# Reshaping a minibinder against queuine tRNA-ribosyltransferase

A lone phenylalanine stands on a helix of our target, the only aromatic side chain in a site rich in leucines, arginines and aspartates. The protein is queuine tRNA-ribosyltransferase from Halobacteria, possibly just one domain of it.

Here is the target: MRLYYTGASPDNLRKARQHAPSHVHGAGWTPDKMTPHDVPFFVDNGAFTDSFEWESWFDALEKAKVEMPRLPDFIVWPDVHGDAEATFELCDRLFNVELNREGRALLARRRDFDRFIALHPGLPLDEQFDRALSLGADGVFVGGPSRWQRSRGAEIVRRAKDVGCRGVKETSRLRVHLGNPGSAEGLVWAYRVGFDSVDTTSIFQNQSWGWLEALEAATDETHTPTPDTAQAELGAWST

And here is our starting binder, 66 residues long: MESPEEFLRSFDDADELFDELTARFSREEIDEFVLQPDFRGELYRLKYKFGRDAFDRLIDKLEALL

Predicted complex (target, then binder):
């Protein structure tokens, strides 16, 4: 699983790798806090702590393209915490801005970044998946309150895998990220359910290395990859 | 009559899809279809059906057409 840390430092990332060596450790950057470390990262839109801001968003994308030593693993498109309909209204607006900038080639063009669409309470999952895919989602970001994540997360992971299972040889799949599991139990649950990645603030903030040790222990206990499982995990990040 | 988005579901091969799509519909029709959310959703699902490399080649062909 990939773990992304808010406020990541090289020293803290080294410690994370020591405690959970079977996993990938990287940075979760907000638009105003991106630091040019040569580590895996994603770009968060900043909406969880503040309202989404268009100018900050476009500045962060430019910084990710020009100043960072590598491309992000993904970017999180605009969202409104806890509100799926408002989230898709923002995403539709962004899609129209991209359409106007790139013309009709936008729908067909390779984009600079893999895009994750945030899912929230307020709409049926069937509708959220249909709308995310019509926006060209490369993954989904499970947002919302912790109780919603826990009640819907396993179904979201299953639905994302079903998008990839179409009866042909397929190495590409819709990735699933869990936003900020708030406990060691939540982190282990995310791994066991099959989330591709998570982000966290509290592990580095509180030096909660025991959470990573619990994850590593769960990995040793359950991780005997089959050829198909191992290939699917690699394919999701390489395509 | 099958809708354009339903037409997309019937293919297991990206090159066959491109050949049949461009044989059935004009450039102007396809240019309109790619703006419609239902068609766009079915088009983007093909990435997961055909794989990223085959999908990217299909998209490159469509961009060159449009």
């Amino acid at each position: 699983m990939r773990l992304y840390y808010t406020g990541a430092s090289p020293d803290n990332l080294r410690k994370a790798r020591q405690h959970a060596p079977s996993h990938v450790h990287g940075a979760g950057w907000t638009p105003d806090k991106m630091t040019p470390h040569d580590v895996p990262f994603f770009v968060d839109n900043g909406a969880f702590t503040d309202s989404f801001e268009w100018e900050s968003w476009f500045d962060a994308l430019e910084k990710a393209k020009v100043e960072m030593p590598r491309l992000p693993d993904f970017i999180v498109w605009p969202d409104v915490h806890g509100d799926a309909e408002a989230t898709f209204e923002l995403c539709d607006r962004l899609f129209n801005v991209e359409l106007n900038r790139e013309g009709r080639a936008l729908l067909a063009r390779r984009r600079d970044f893999d895009r994750f669409i945030a899912l929230h309470p307020g709409l049926p999952l069937d509708e959220q998946f249909d709308r995310a895919l019509s926006l060209g989602a490369d993954g989904v970001f499970v947002g919302g309150p912790s109780r919603w994540q826990r009640s819907r997360g396993a179904e979201i992971v299953r639905r994302a895998k079903d998008v990839g299972c179409r009866g042909v040889k397929e190495t590409s799949r819709l990735r699933v990220h869990l936003g900020n599991p708030g406990s060691a139990e939540g982190l282990v649950w995310a791994y066991r359910v099959g989330f591709d990645s998570v982000d966290t603030t509290s592990i580095f903030q509180n030096q909660s290395w025991g959470w990573l040790e619990a994850l590593e222990a769960a990995t040793d206990e359950t991780h005997t990859p089959t050829p198909d499982t191992a290939q699917a995990e690699l394919g999701a990040w390489s395509t | 009559m099958e809708s354009p988005e339903e037409f997309l579901r019937s293919f297991d091969d990206a090159d066959e899809l491109f050949d049949e799509l461009t044989a059935r519909f004009s450039r102007e029709e396809i240019d309109e279809f790619v703006l419609q959310p239902d068609f766009r959703g079915e088009l983007y699902r093909l990435k997961y059906k055909f794989g990223r490399d085959a999908f990217d080649r299909l998209i490159d062909k469509l961009e060159a057409l449009l």

The binder meets the site mainly through its third, fourth and fifth helices. We compare each variant with its parent, the best design so far. Every structure and every change in binding comes from a model's prediction of the interface, with nothing measured.

## Glycine 41 to lysine

Lysine here is computed to be strongly favorable. Glycine, on helix 4, only grazes the target's Leu133 and Ser134. Lysine lies against target Phe95 and Ser134 and forms a salt bridge with Asp92, so it probably both fills space and pairs a charge. This variant becomes the parent.

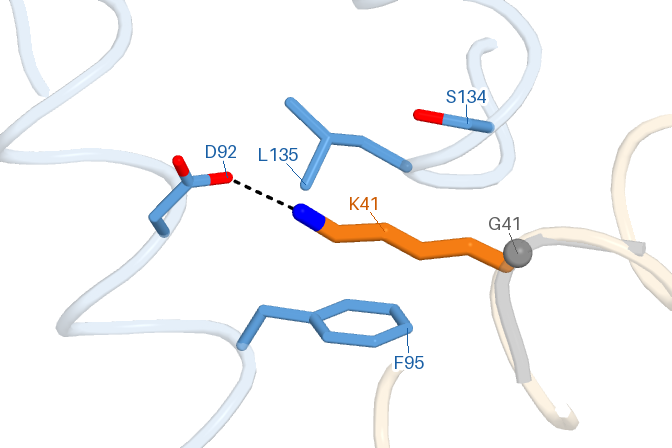
Glycine 41 to lysine near target Asp92, Phe95 and Ser134, with the old residue gray, the new orange and the target blue. Here and below, any dashes link polar atoms that lie close in one sampled model; only those that persist from model to model count as bonds in the text.

## Arginines 45 and 52 to histidine, aspartate 56 to tyrosine, aspartate 60 to arginine

Together, these substitutions are computed to be strongly unfavorable. In the parent, binder Arg45 pairs with target Asp130, Arg52 with target Asp114 and Asp138, and Asp56 with target Arg111. The variant cannot be placed reliably, so losing those salt bridges is only a plausible explanation.

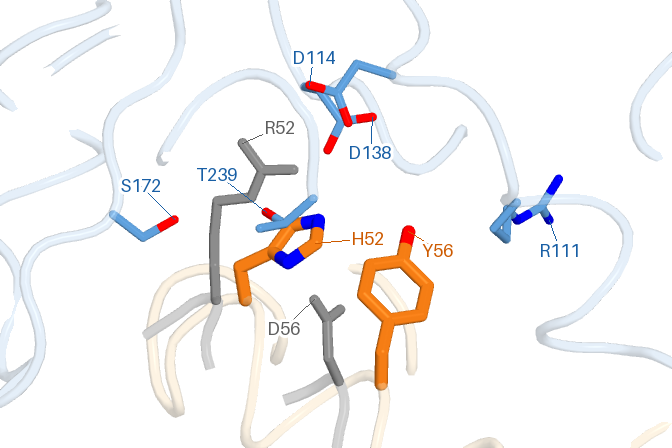
Arginine 52 to histidine and aspartate 56 to tyrosine, with target Arg111, Asp114 and Asp138.

## Arginine 40 to lysine, leucine 43 to glutamate, lysine 47 to glutamine, aspartate 56 to leucine

This set is computed to be highly unfavorable, again with no trustworthy placement. It removes the charges that let binder Lys47 and Asp56 pair with target Asp138 and Arg111, which may matter, but we cannot single out a cause.

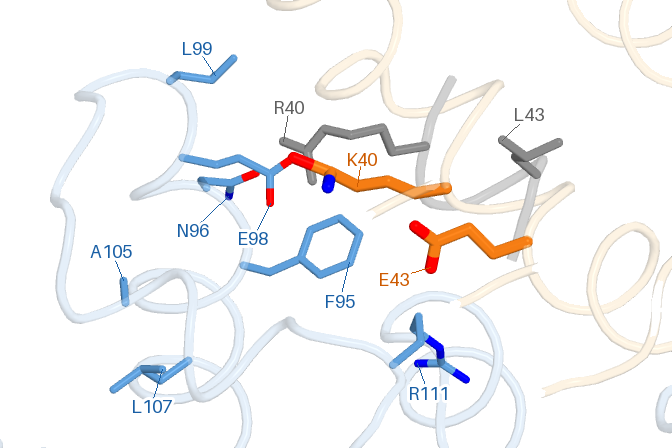
Arginine 40 to lysine and leucine 43 to glutamate, with target Phe95, Leu99 and Leu107.

## Arginine 45 to serine

Serine at this helix 4 position is computed to be unfavorable. Arginine pairs with the target's Asp130 and rests on Ser134, whereas serine hardly reaches the surface. That suggests a need for length and charge.

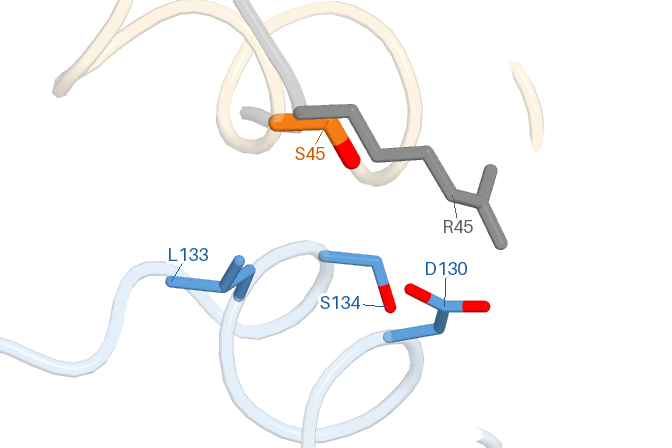
Arginine 45 to serine, with target Asp130, Leu133 and Ser134.

## Tyrosine 48 to phenylalanine, isoleucine 59 to threonine

The pair is computed to be favorable, and we carry both forward. On helix 4, the ring loses its hydrogen bond to the target's Ala137 backbone but stays against Leu133, Val163 and Leu174, a greasy patch that may suit phenylalanine. On helix 5, threonine touches target Leu107 as isoleucine does. Either substitution could supply the gain.

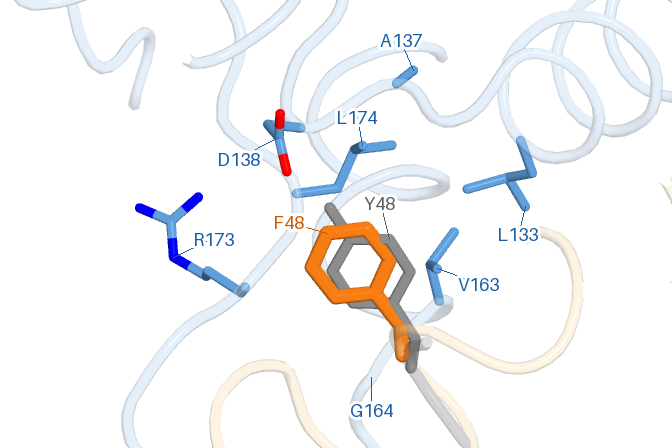
Tyrosine 48 to phenylalanine, with target Leu133, Ala137, Val163 and Leu174.

## Valine 34 to tryptophan, leucine 35 to glutamine, arginine 45 to asparagine, aspartate 56 to tyrosine

The computed effect is very unfavorable. The binder shifts, and positions 34 and 35 on helix 3 let go of target Leu107 and Gly103. The bridge to target Asp130 disappears too, so several losses probably add up.

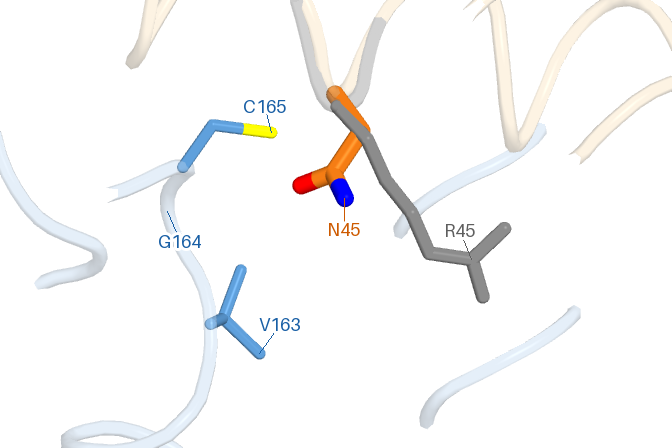
Arginine 45 to asparagine, with target Val163, Gly164 and Cys165.

## Phenylalanine 48 to isoleucine

Isoleucine is computed to be unfavorable. It keeps the target's three hydrophobic partners but no longer lies against Asp138 or Arg173. Despite new hydrogen bonds, a branched chain seems to cover this patch less well than a flat ring.

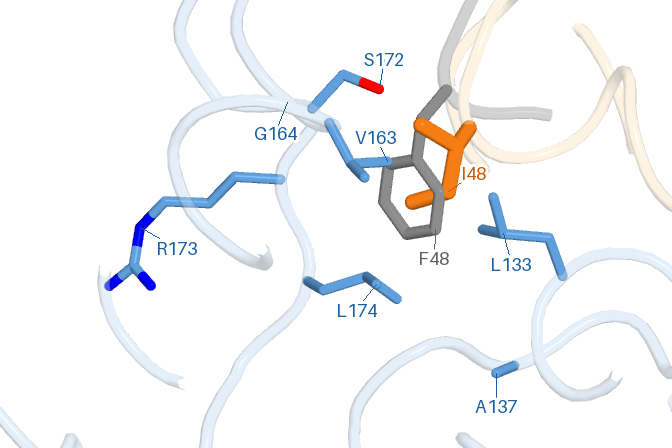
Phenylalanine 48 to isoleucine, with target Leu133, Val163, Arg173 and Leu174.

## Tyrosine 44 to leucine, arginine 45 to lysine, aspartate 60 and leucine 62 to tryptophan

This variant is computed to be sharply unfavorable. Binder Tyr44 spans the target from Phe95 and Leu107 to Gly136, while leucine keeps only Gly136. The binder moves and loses bridges to target Asp130, Arg111 and Arg104, and neither tryptophan finds much to hold.

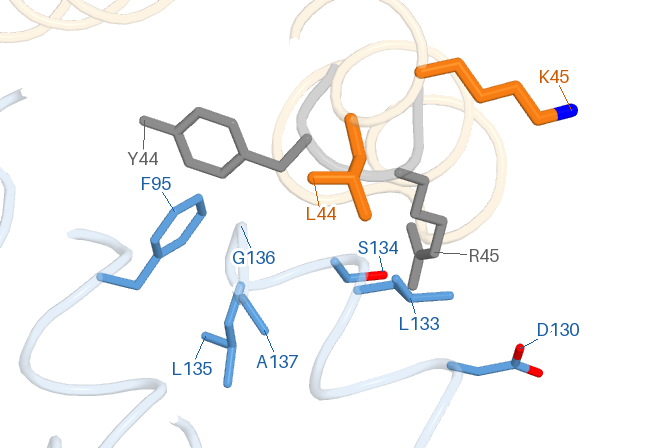
Tyrosine 44 to leucine and arginine 45 to lysine, with target Phe95, Asp130 and Gly136.

## Leucine 35 to glutamate, phenylalanine 48 to tyrosine

These two are computed to be strongly unfavorable. Glutamate gives up leucine's contact with target Gly103, and binder Tyr44 leaves target Leu107. The restored hydroxyl bonds to the target's Ala137 backbone, apparently without compensating.

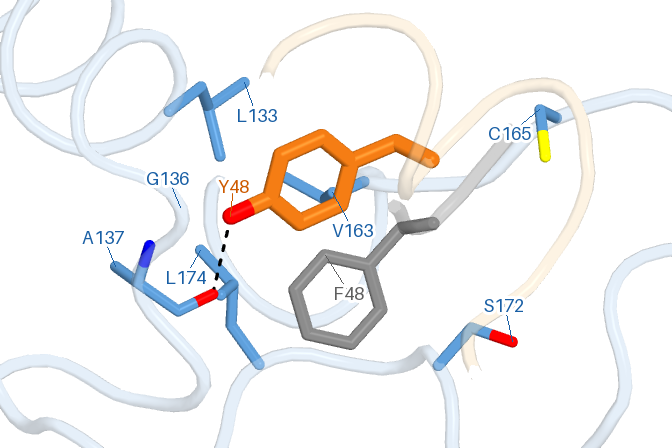
Phenylalanine 48 to tyrosine, with target Leu133, Ala137 and Cys165.

## Proline 37 to alanine

Alanine is computed to be about neutral, so proline stays. This helix 4 position trades target Leu99 for Phe95, perhaps an even exchange of hydrophobic contacts.

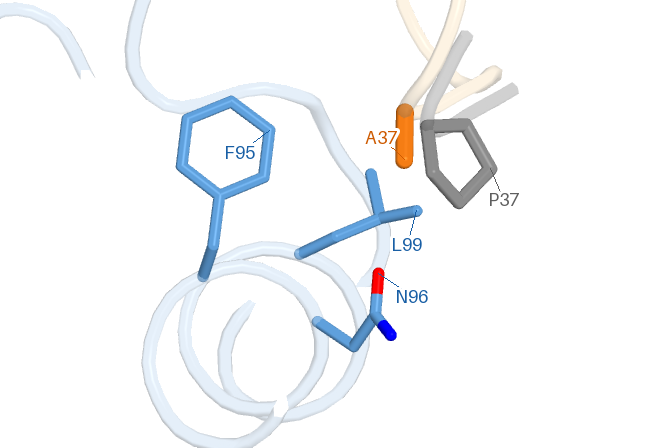
Proline 37 to alanine, with target Phe95, Asn96 and Leu99.

## Arginine 40 to valine, phenylalanine 48 to tyrosine

Computed binding is essentially unchanged, and the parent stands. Valine, on helix 4, retains target Phe95 but loses Leu99, Leu106 and Leu107. Tyrosine adds hydrogen bonds to the target backbone at Ala137 and Asp138. The effects may cancel, or both may be small.

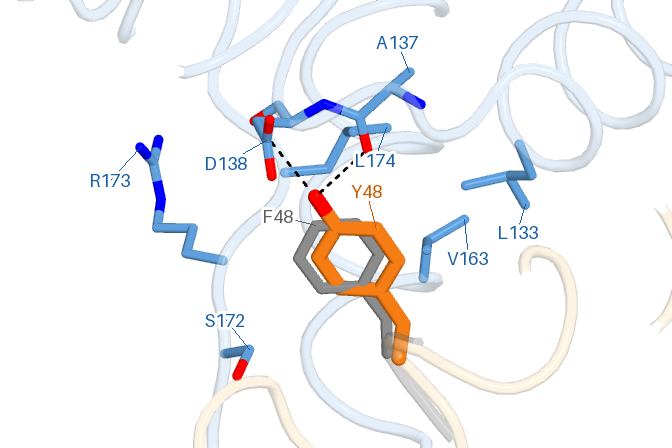
Phenylalanine 48 to tyrosine, with target Ala137, Asp138 and Leu174.

## Phenylalanine 48 to arginine

This substitution is computed to be unfavorable. Arginine gains hydrogen bonds and a salt bridge with target Asp138, but the binder shifts and its Tyr44 loses target Leu107 and Ser134. New polar contacts apparently fail to repay the disturbed packing.

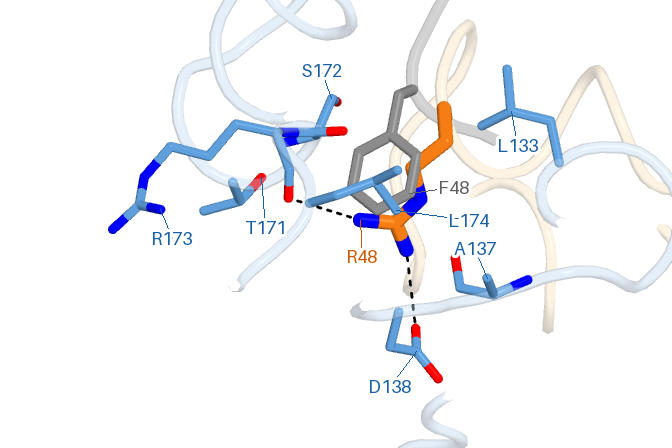
Phenylalanine 48 to arginine, with target Ala137, Asp138 and Ser172.

## Leucine 35 to asparagine, lysines 41 and 49 to arginine, phenylalanine 48 to tyrosine

The combination is computed to be unfavorable. Binder Arg41 preserves the bridge to target Asp92, asparagine bonds to the target's Arg104 backbone, and binder Arg49 only skims the surface. Packing against target Leu99 and Leu107 is lost at other binder positions, which may outweigh the added bonds.

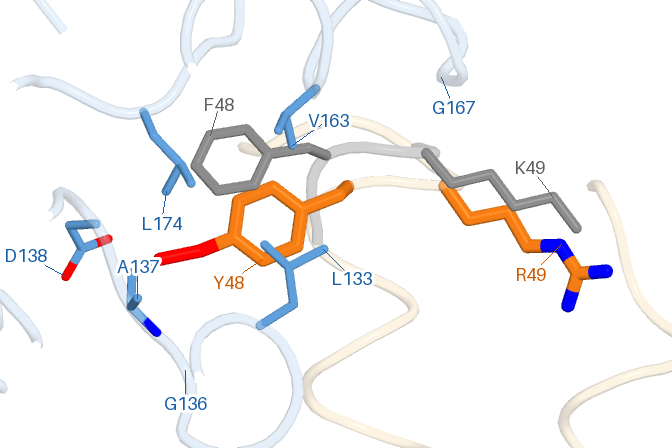
Phenylalanine 48 to tyrosine and lysine 49 to arginine, with target Leu133, Ala137 and Gly167.

## Aspartate 31 to glutamate, arginine 45 to asparagine, phenylalanine 50 to histidine, glutamate 63 to tyrosine

Here the computed change is heavily unfavorable. Glutamate keeps the charge at binder position 31 yet loses the bridge to target Arg104, and asparagine loses the one to target Asp130. The binder shifts, with its Lys41 leaving target Asp92 for Asp130. Those original pairs may help hold the helices in register.

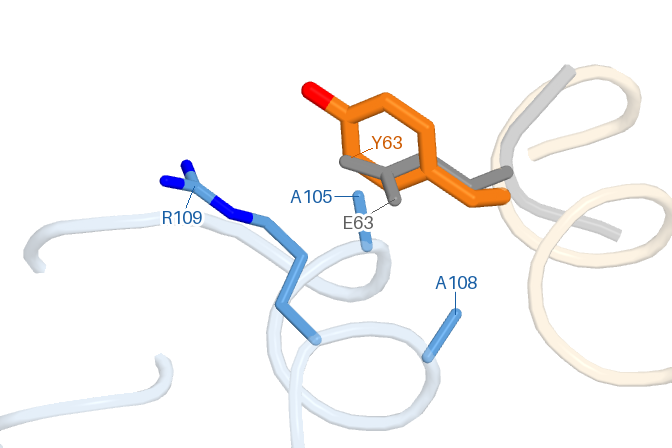
Glutamate 63 to tyrosine, with target Ala105, Ala108 and Arg109.

## Glutamate 20 to alanine, glutamate 29 to aspartate, leucine 35 to methionine, arginine 40 to valine

This variant is computed to be favorable and becomes the parent. Binder positions 20 and 29 make no lasting contact, methionine keeps target Gly103, and valine holds only target Phe95. The contacts do not explain the gain.

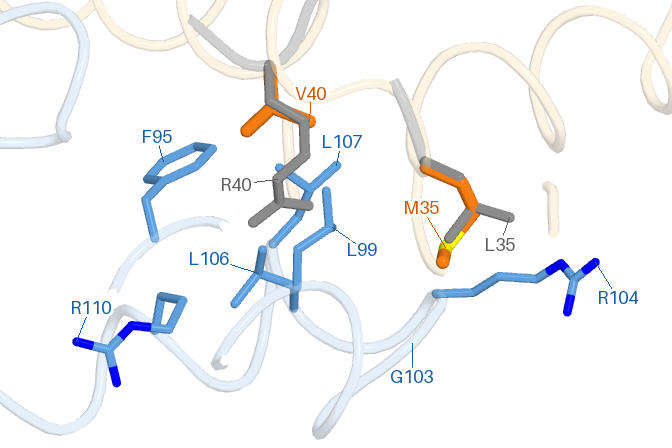
Arginine 40 to valine and leucine 35 to methionine, with target Phe95, Leu99 and Gly103.

## Tyrosine 44 to lysine

Lysine at this helix 4 position is computed to be strongly unfavorable. It still reaches target Phe95 and Gly136 and adds Leu106, but loses Leu107, Ser134 and Leu135. Binder Asp56 and Asp60 also release target Arg111. A slender, charged chain is probably a poor replacement for a broad ring here.

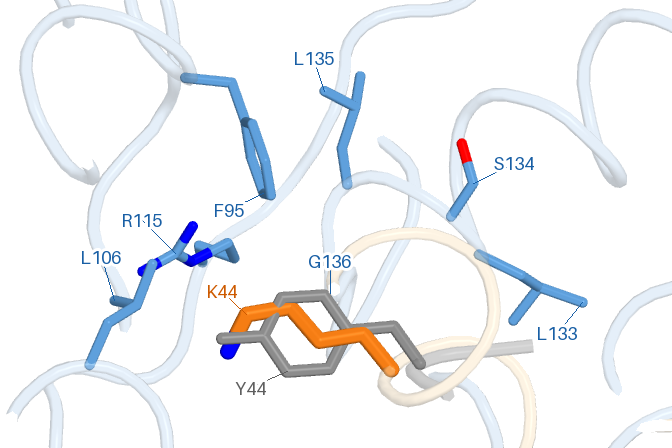
Tyrosine 44 to lysine, with target Phe95, Leu106 and Gly136.

## What this target wants

The best design overall is computed to be far more favorable than the start. It carries Ala20, Asp29, Met35, Val40, Lys41, Phe48 and Thr59.

Here is its sequence: MESPEEFLRSFDDADELFDALTARFSREDIDEFVMQPDFVKELYRLKFKFGRDAFDRLTDKLEALL

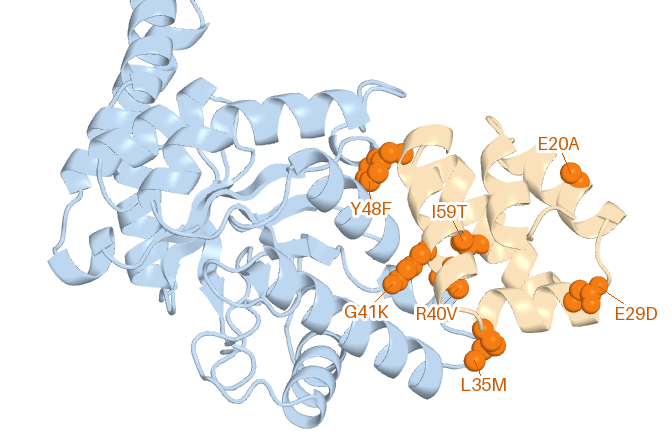
The final complex, with the target pale blue, the binder pale orange and the substituted side chains as orange spheres.

The predictions favor an interface built on binder helix 4. They call for aromatic rings at two positions: Tyr44 against target Phe95 and Leu107, and Phe48 against target Leu133, Val163 and Leu174. Alongside go long, positive side chains, with Lys41 reaching target Asp92 and Arg45 reaching target Asp130.

With less certainty, because these positions change only in groups, they favor a nonpolar residue at binder position 35, positive charges at 47 and 52 facing target Asp138 and Asp114, and aspartates at 31, 56 and 60 facing target Arg104 and Arg111.

They argue against shortening binder Arg45, giving up either ring, or adding polar contacts at the expense of hydrophobic packing.